# Fitting a helical minibinder to a surface of grease and charge

How does a small protein grip a surface where oily side chains lie right beside charged ones? Covering a tryptophan or a leucine releases ordered water, but covering a glutamate or a lysine strips away water that the charge needs. That was the problem posed by this site on spermine/spermidine acetyltransferase from Carnobacterium.

The target sequence was: MKTEIRRVTKENWREIVQLKVAKGQENFIESNAESLLEAVFEGEDWVPVGLYSENQLVGFAMYGCYDSTNRSIWLDRFMIGEANQSHGLGKLFLEKICQYLPTEYELKQILLSFYPENQNARKFYEAYGFITTTKVDENGEEIYYLDVSH

The 93-residue starting binder was: NDDDEELEEFFKILEDFLERPEEDYDEDEIRELYELLLENLKTGKLNKEQRKILFEAAIAVIDFFENENGDDGFSDEALDALADFLEIYEENQ

Modelled complex:
Amino acid sequence: MKTEIRRVTKENWREIVQLKVAKGQENFIESNAESLLEAVFEGEDWVPVGLYSENQLVGFAMYGCYDSTNRSIWLDRFMIGEANQSHGLGKLFLEKICQYLPTEYELKQILLSFYPENQNARKFYEAYGFITTTKVDENGEEIYYLDVSH
Amino acid sequence: NDDDEELEEFFKILEDFLERPEEDYDEDEIRELYELLLENLKTGKLNKEQRKILFEAAIAVIDFFENENGDDGFSDEALDALADFLEIYEENQ
Repeated sequence: MKTEIRRVTKENWREIVQLKVAKGQENFIESNAESLLEAVFEGEDWVPVGLYSENQLVGFAMYGCYDSTNRSIWLDRFMIGEANQSHGLGKLFLEKICQYLPTEYELKQILLSFYPENQNARKFYEAYGFITTTKVDENGEEIYYLDVSH
Repeated sequence: NDDDEELEEFFKILEDFLERPEEDYDEDEIRELYELLLENLKTGKLNKEQRKILFEAAIAVIDFFENENGDDGFSDEALDALADFLEIYEENQ
């Protein structure tokens, strides 16, 4: 299976915004359009990317807000389109992102957050190895980290 | 636009719009907001608060067009609006 992470461009953003979130996740995951607008308006640090399997768009992610002092970066968005669920793509792309980011940044940690009620996210990220910081952000999302200093 | 007075007035209009309940928006107001954004959008010289206001206004426009045209994804109007905002941002960088 050939997988790629590609930057969002004029050629792919329409398809990216059309990806549907998994059933039951609509209240927990902001739209890909909101993520793209956030990258445009709220900061130059955000890097939105499409996730591709066999040259087909299957998901979306966004990372940024790099902190060189603490050597940390945020994985702010991560989703696999509903049509592509249940094929192990979530774990495969999370692994690819978590292996890629340390090659681009001096990192000790990757950070992410999710709403406490999002049990699917909790199970998914904990199974991969993310650990709670026991803190919540200003929106009430639980903050988790992965140690990538190796 | 190069005039601080015109920019201040533009953001005042945006803030007044965003303080209203979402259910009070009508299509004519959204289209006027959309045109105001297209005419006045600039991102290169704005502070963080101003960029946040622009983000919220753009989301309100996109959400209105999405809600009017169905539940199955972004409407053609919502996609066109998003494209316009993204292209203007690129042109002003």

Nothing here was measured in a laboratory: the structures were predicted, and each effect was judged by a computed score for the interface.

At the outset, binder helix 3 lay across target E34, L37, E38, F41 and E42, while binder helix 4 covered target W13, A33, L37 and V40. A script chose the mutations, and each mutant was compared with the parent sequence, meaning the best design up to that point.

## Helix 3 and the loop beyond it

We began with I59L, which was predicted to be beneficial. In binder helix 3, the isoleucine had rested against target E34 and L37, and the leucine did the same. With the partners unchanged, any gain probably came from shape: leucine branches farther from the backbone and sits more comfortably in a helix. This mutant became the parent sequence.

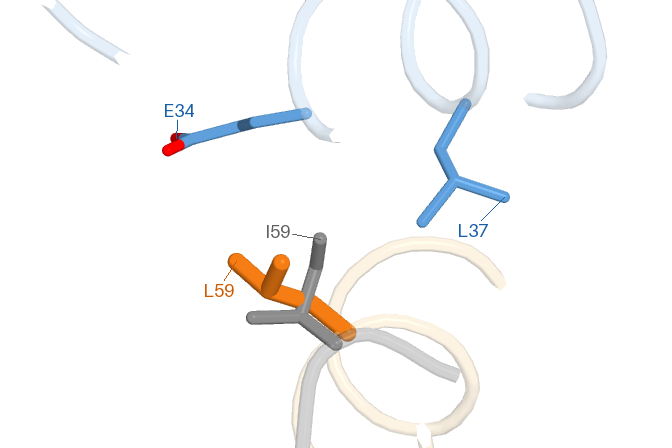
I59L beside target E34 and L37, with the old side chain in gray, the new one in orange and target residues in blue. Here and below, any dashes link polar atoms that lie close in one sampled model; only those that persist from model to model count as bonds in the text.

D72R+F74W+A83L was inferior by the score. In the binder's loop, D72 had grazed target K20 and F74 had leaned on target A33, while A83 in helix 4 had met target W13. The mutant could not be placed reliably, so its contacts were unknown. A positive charge near a lysine and extra bulk at the other sites were all plausible liabilities, but none could be singled out.

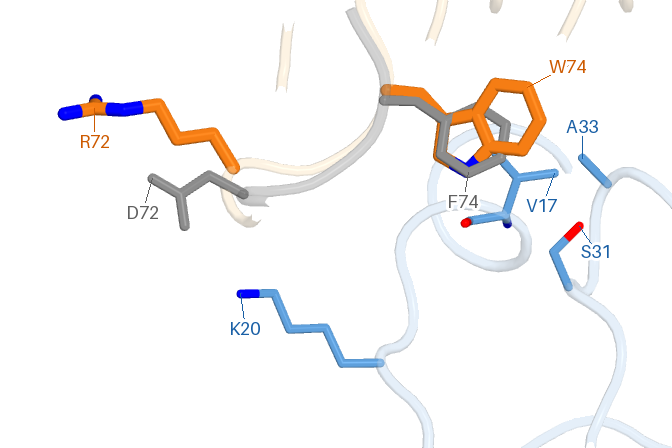
F74W and D72R, shown with target V17, K20, S31 and A33.

## Helix 4 and the face it shares with helix 3

E90W was predicted to boost binding greatly. Binder E90, near the end of helix 4, had formed a salt bridge with target K10 in the starting design, but had no stable partner in the current parent. The tryptophan lay against target V8, T9 and K10. A broad ring can cover a loop and the hydrocarbon stem of a lysine, which presumably offered more than an unreliable, exposed ion pair. W90 was carried forward.

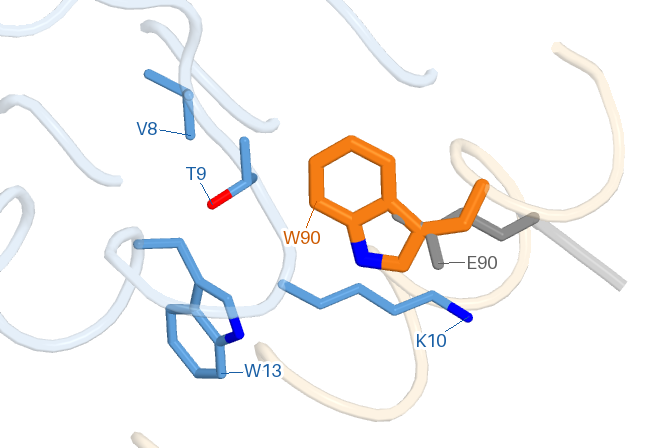
E90W with target V8, T9, K10 and W13.

For F55Y+A83V+Y89R, the prediction was strongly deleterious. Binder F55 in helix 3 had spanned target E34, L37, E38 and F41; in helix 4, A83 had touched target W13, and Y89 had covered target A39 and V40. No trustworthy pose emerged for the mutant. Adding a hydroxyl, a branch and a charge to largely nonpolar contacts could each have carried a cost.

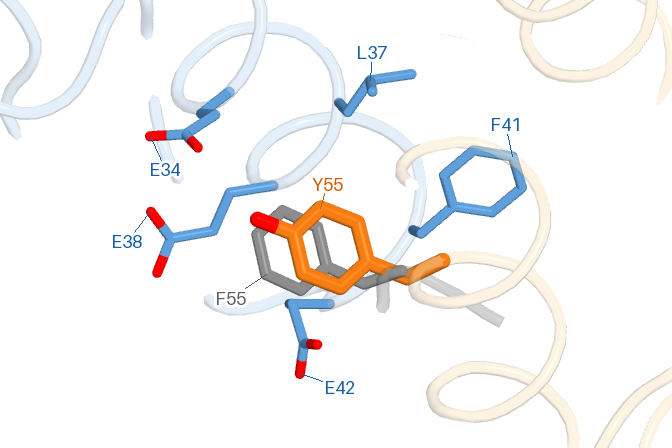
F55Y with target E34, L37, E38, F41 and E42.

F55M+F85A+I88M came out far inferior by the score. Besides the ring of binder F55, it removed that of F85 in helix 4, which had pressed on target L37 and F41, and it replaced I88, which had only brushed target V40. The model could not settle on a placement. Losing aromatic cover over the same patch from both helices was a reasonable explanation, though the mutations were not separated.

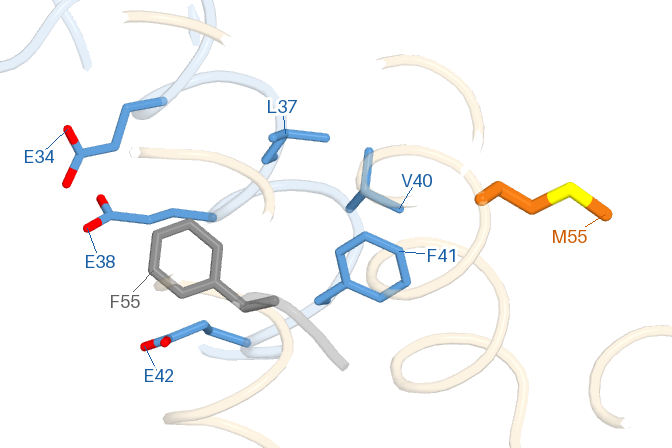
F55M, with the mutant laid onto the earlier design's pose, beside target E34, L37, E38, V40, F41 and E42.

A83V on its own was predicted to diminish binding sharply. The binder's alanine had sat against target W13, whereas the valine only skimmed target W13 and V17. Over in helix 3, binder F55 lost target E34, and binder A58 lost target L37 and F41. So a larger side chain gave less contact, suggesting that valine's branch disturbed how the binder was seated.

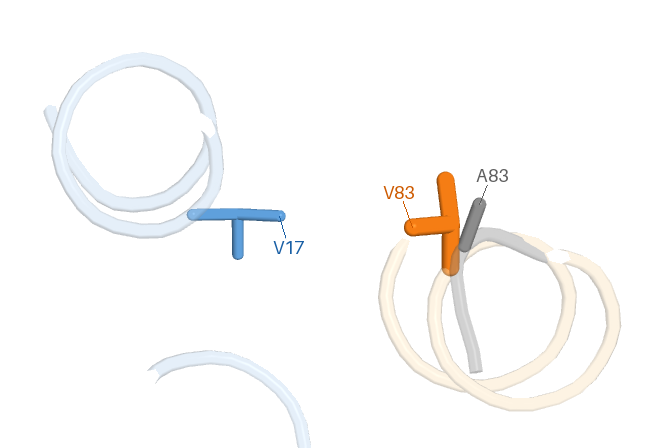
A83V near target V17, with the old binder laid onto the new pose.

## The periphery and the central patch

E66K was predicted to be neutral. Neither glutamate nor lysine at this position in binder helix 3 kept a hold on the target, which probably explained why reversing the charge mattered so little. The parent sequence stayed as it was.

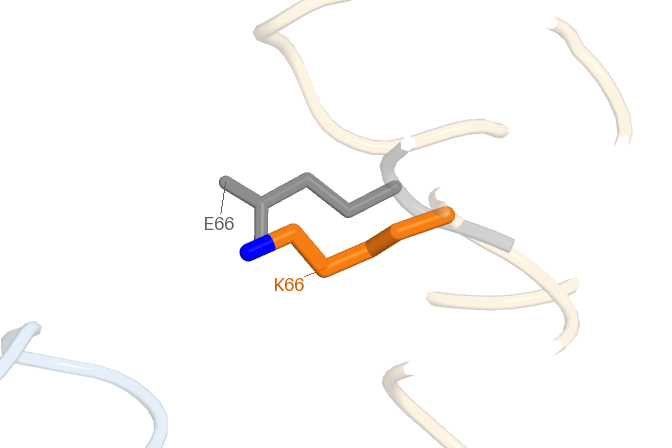
E66K, with no target residue close enough to be drawn.

With L82R, predicted binding fell steeply. Binder L82 in helix 4 had nestled among target W13, V17, A33 and L37. The arginine kept A33 and L37 and made a salt bridge with target E34, but let go of W13 and V17. The pose shifted: binder L86 picked up target A33 and L37, and binder E87 reached target W13, while binder F55 lost target E34 and binder A58 lost target L37 and F41. Apparently the new ion pair could not pay for disrupting the hydrophobic center.

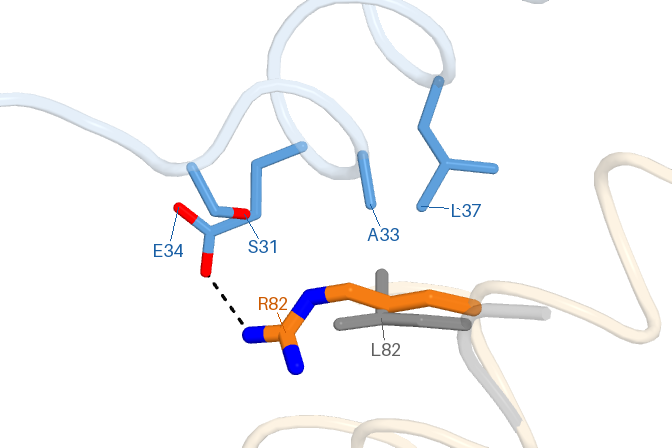
L82R with target S31, A33, E34 and L37, the old binder laid onto the new pose.

L38M+L46F+D84E was superior by the score. These binder positions lay in helix 2, a loop and helix 4, respectively, and none made steady contact with the target before or after. The contacts therefore did not explain the gain, and no single mutation could claim it. All three entered the parent sequence.

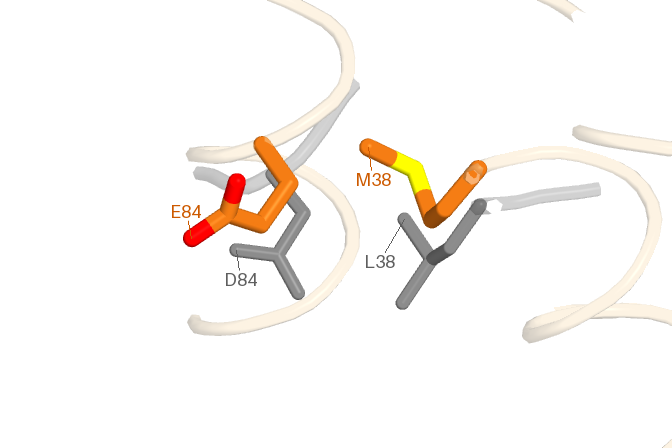
L38M and D84E, with no target residue near enough to be drawn.

In this new background, A83V was predicted to be highly deleterious. This time the binder's valine retained the contact that alanine had made with target W13. Binder K48 gained a salt bridge with target E44, and binder E87 lost one with target K10. The details differed from the earlier single mutant, but both results suggested that valine was a poor fit here, whether through crowding or its low preference for helices.

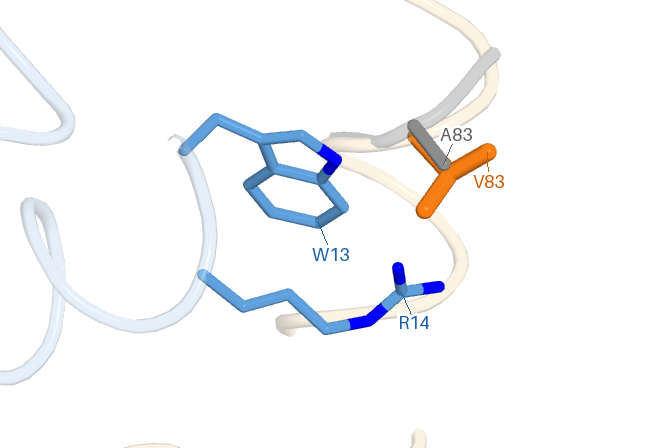
A83V with target W13 and R14.

Y25R left predicted binding about where it was. This binder loop position had no lasting target contact as either tyrosine or arginine, so the interface apparently had little stake in it. The mutation was not kept.

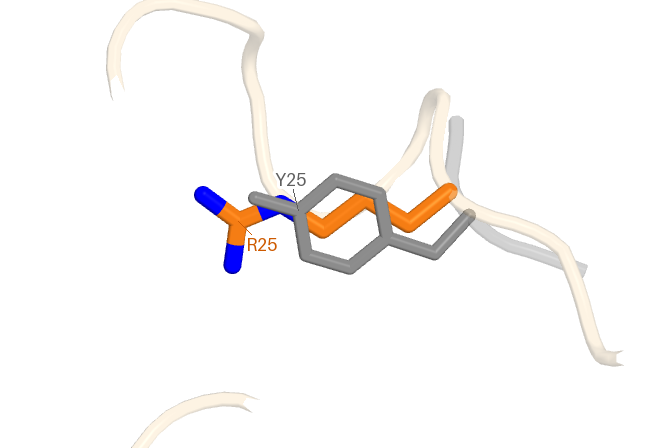
Y25R, with no target residue within drawing range.

## Along helix 4 and out to helices 1 and 2

L86I was predicted to diminish binding. Binder L86 in helix 4 had reached target W13 and L36, but the isoleucine reached only W13. Binder A58 also lost target L37, and binder L82 lost target V17. Since the two side chains are isomers, branching next to the backbone was the likely cause, echoing the preference for leucine at binder position 59.

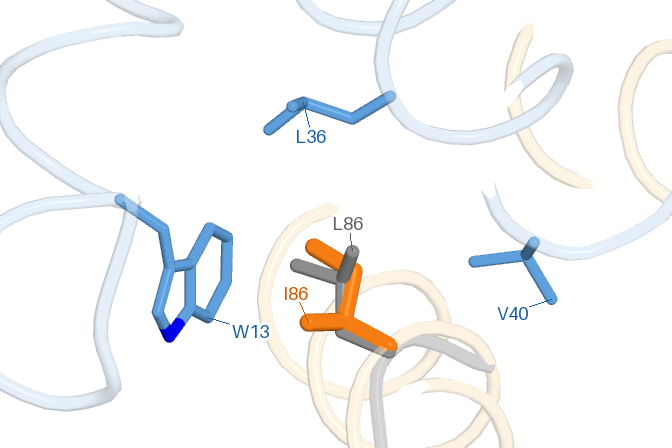
L86I with target W13, L36 and V40.

By the score, Y34F+A83V+Y89R was far inferior. Binder Y34 in helix 2 had no steady target partner, whereas binder A83 had met target W13 and binder Y89 had lain over target A39, V40 and P48. The mutant's pose was too uncertain to read. Because A83V alone had already caused a large predicted loss, this result could not establish whether arginine at 89 was harmful too.

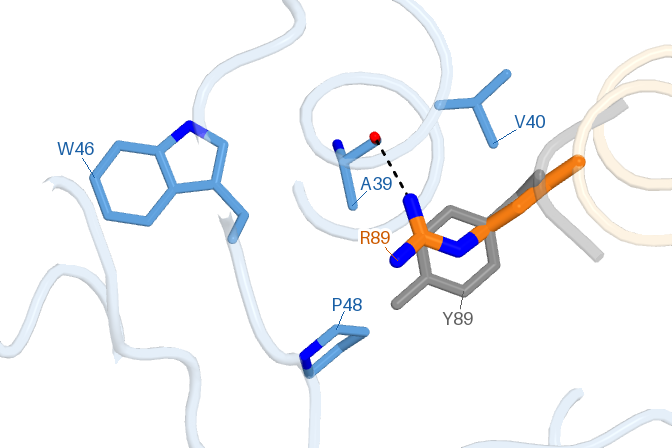
Y89R with target A39, V40, W46 and P48.

The binder mutation L37M was neutral in the prediction. Both side chains at this helix 2 position lacked a consistent target contact, and one hydrophobic residue seemed to serve as well as the other. The parent kept its leucine.

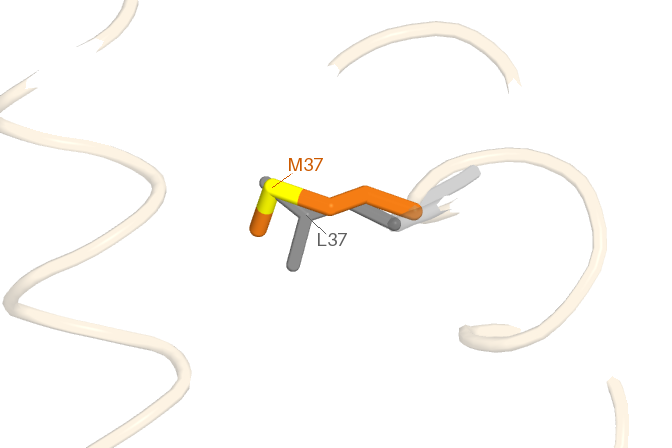
Binder L37M, with no target residue close enough to be drawn.

W90Y was predicted to be severely deleterious. Binder W90 at the end of helix 4 had by now been resting on target T9, K10 and W13. Tyrosine still lay against T9 and K10 and hydrogen-bonded to their backbone, but it missed W13. Binder L79 also lost target W13, and binder E87 lost its salt bridge with target K10. Taken with the glutamate result, this suggested that the site valued the broad indole surface above polar interactions.

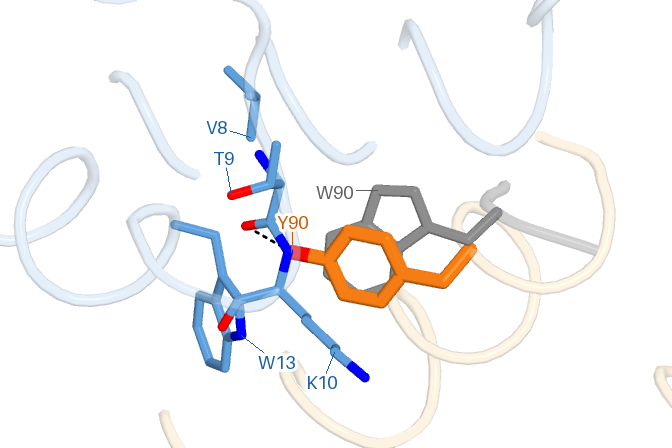
W90Y with target V8, T9, K10 and W13.

L7K made no appreciable difference to the score. Neither side chain at this position in binder helix 1 engaged the target steadily. Elsewhere, binder R51 gained a salt bridge with target E44 and binder I62 met target L37, but these brought no predicted advantage, and the mutation was left behind.

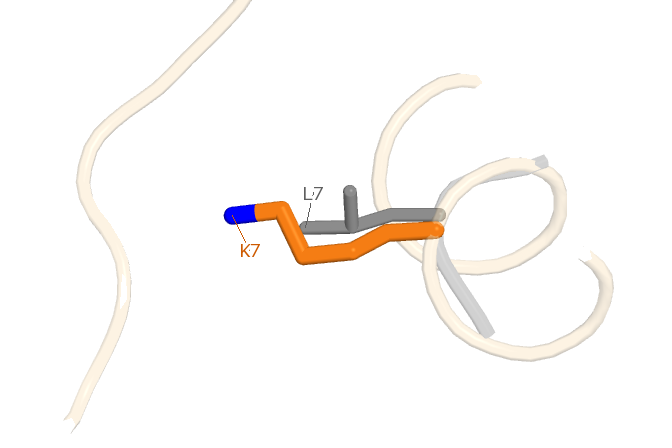
L7K, with no target residue near enough to be drawn.

## What the target wanted

The best design carried L38M+L46F+I59L+D84E+E90W. It was far superior to the start by the score, and its interface was predicted with confidence.

Its sequence was: NDDDEELEEFFKILEDFLERPEEDYDEDEIRELYELLMENLKTGKFNKEQRKILFEAALAVIDFFENENGDDGFSDEALDALAEFLEIYWENQ

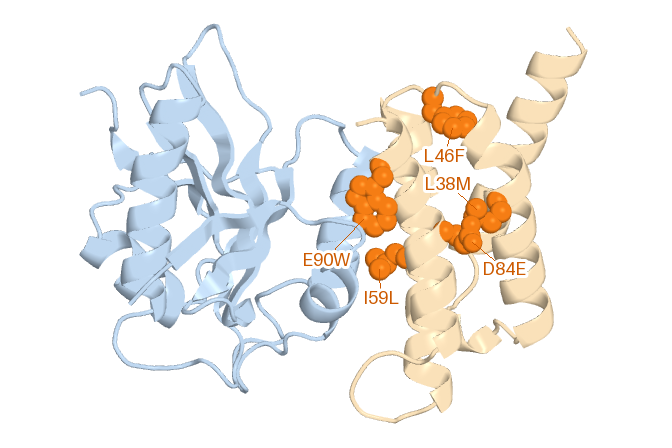
The whole final complex, with the target in pale blue, the binder in pale orange and side chains that differ from the start as orange spheres.

The predictions favored continuous nonpolar cover over target W13, L37 and F41. On binder helix 4, that meant leucines at 82 and 86, a small alanine at 83 against target W13, and tryptophan at 90 across target T9, K10 and W13. On helix 3, it meant leucine at 59 against target E34 and L37.

Binder F55 and F85 covered target L37 and F41, and binder Y89 covered target A39, V40 and P48. Keeping those rings looked prudent, although they were only ever replaced alongside other mutations. The modelled salt bridges sat at the rim, from binder D72 to target K20 and from binder E87 to target K10.

The predictions argued against a charge at binder position 82, against β-branched side chains at 59, 83 and 86, and against tyrosine or glutamate at 90. At this site, they favored well-fitted hydrophobic surface over a new salt bridge or hydrogen bond that came at its expense.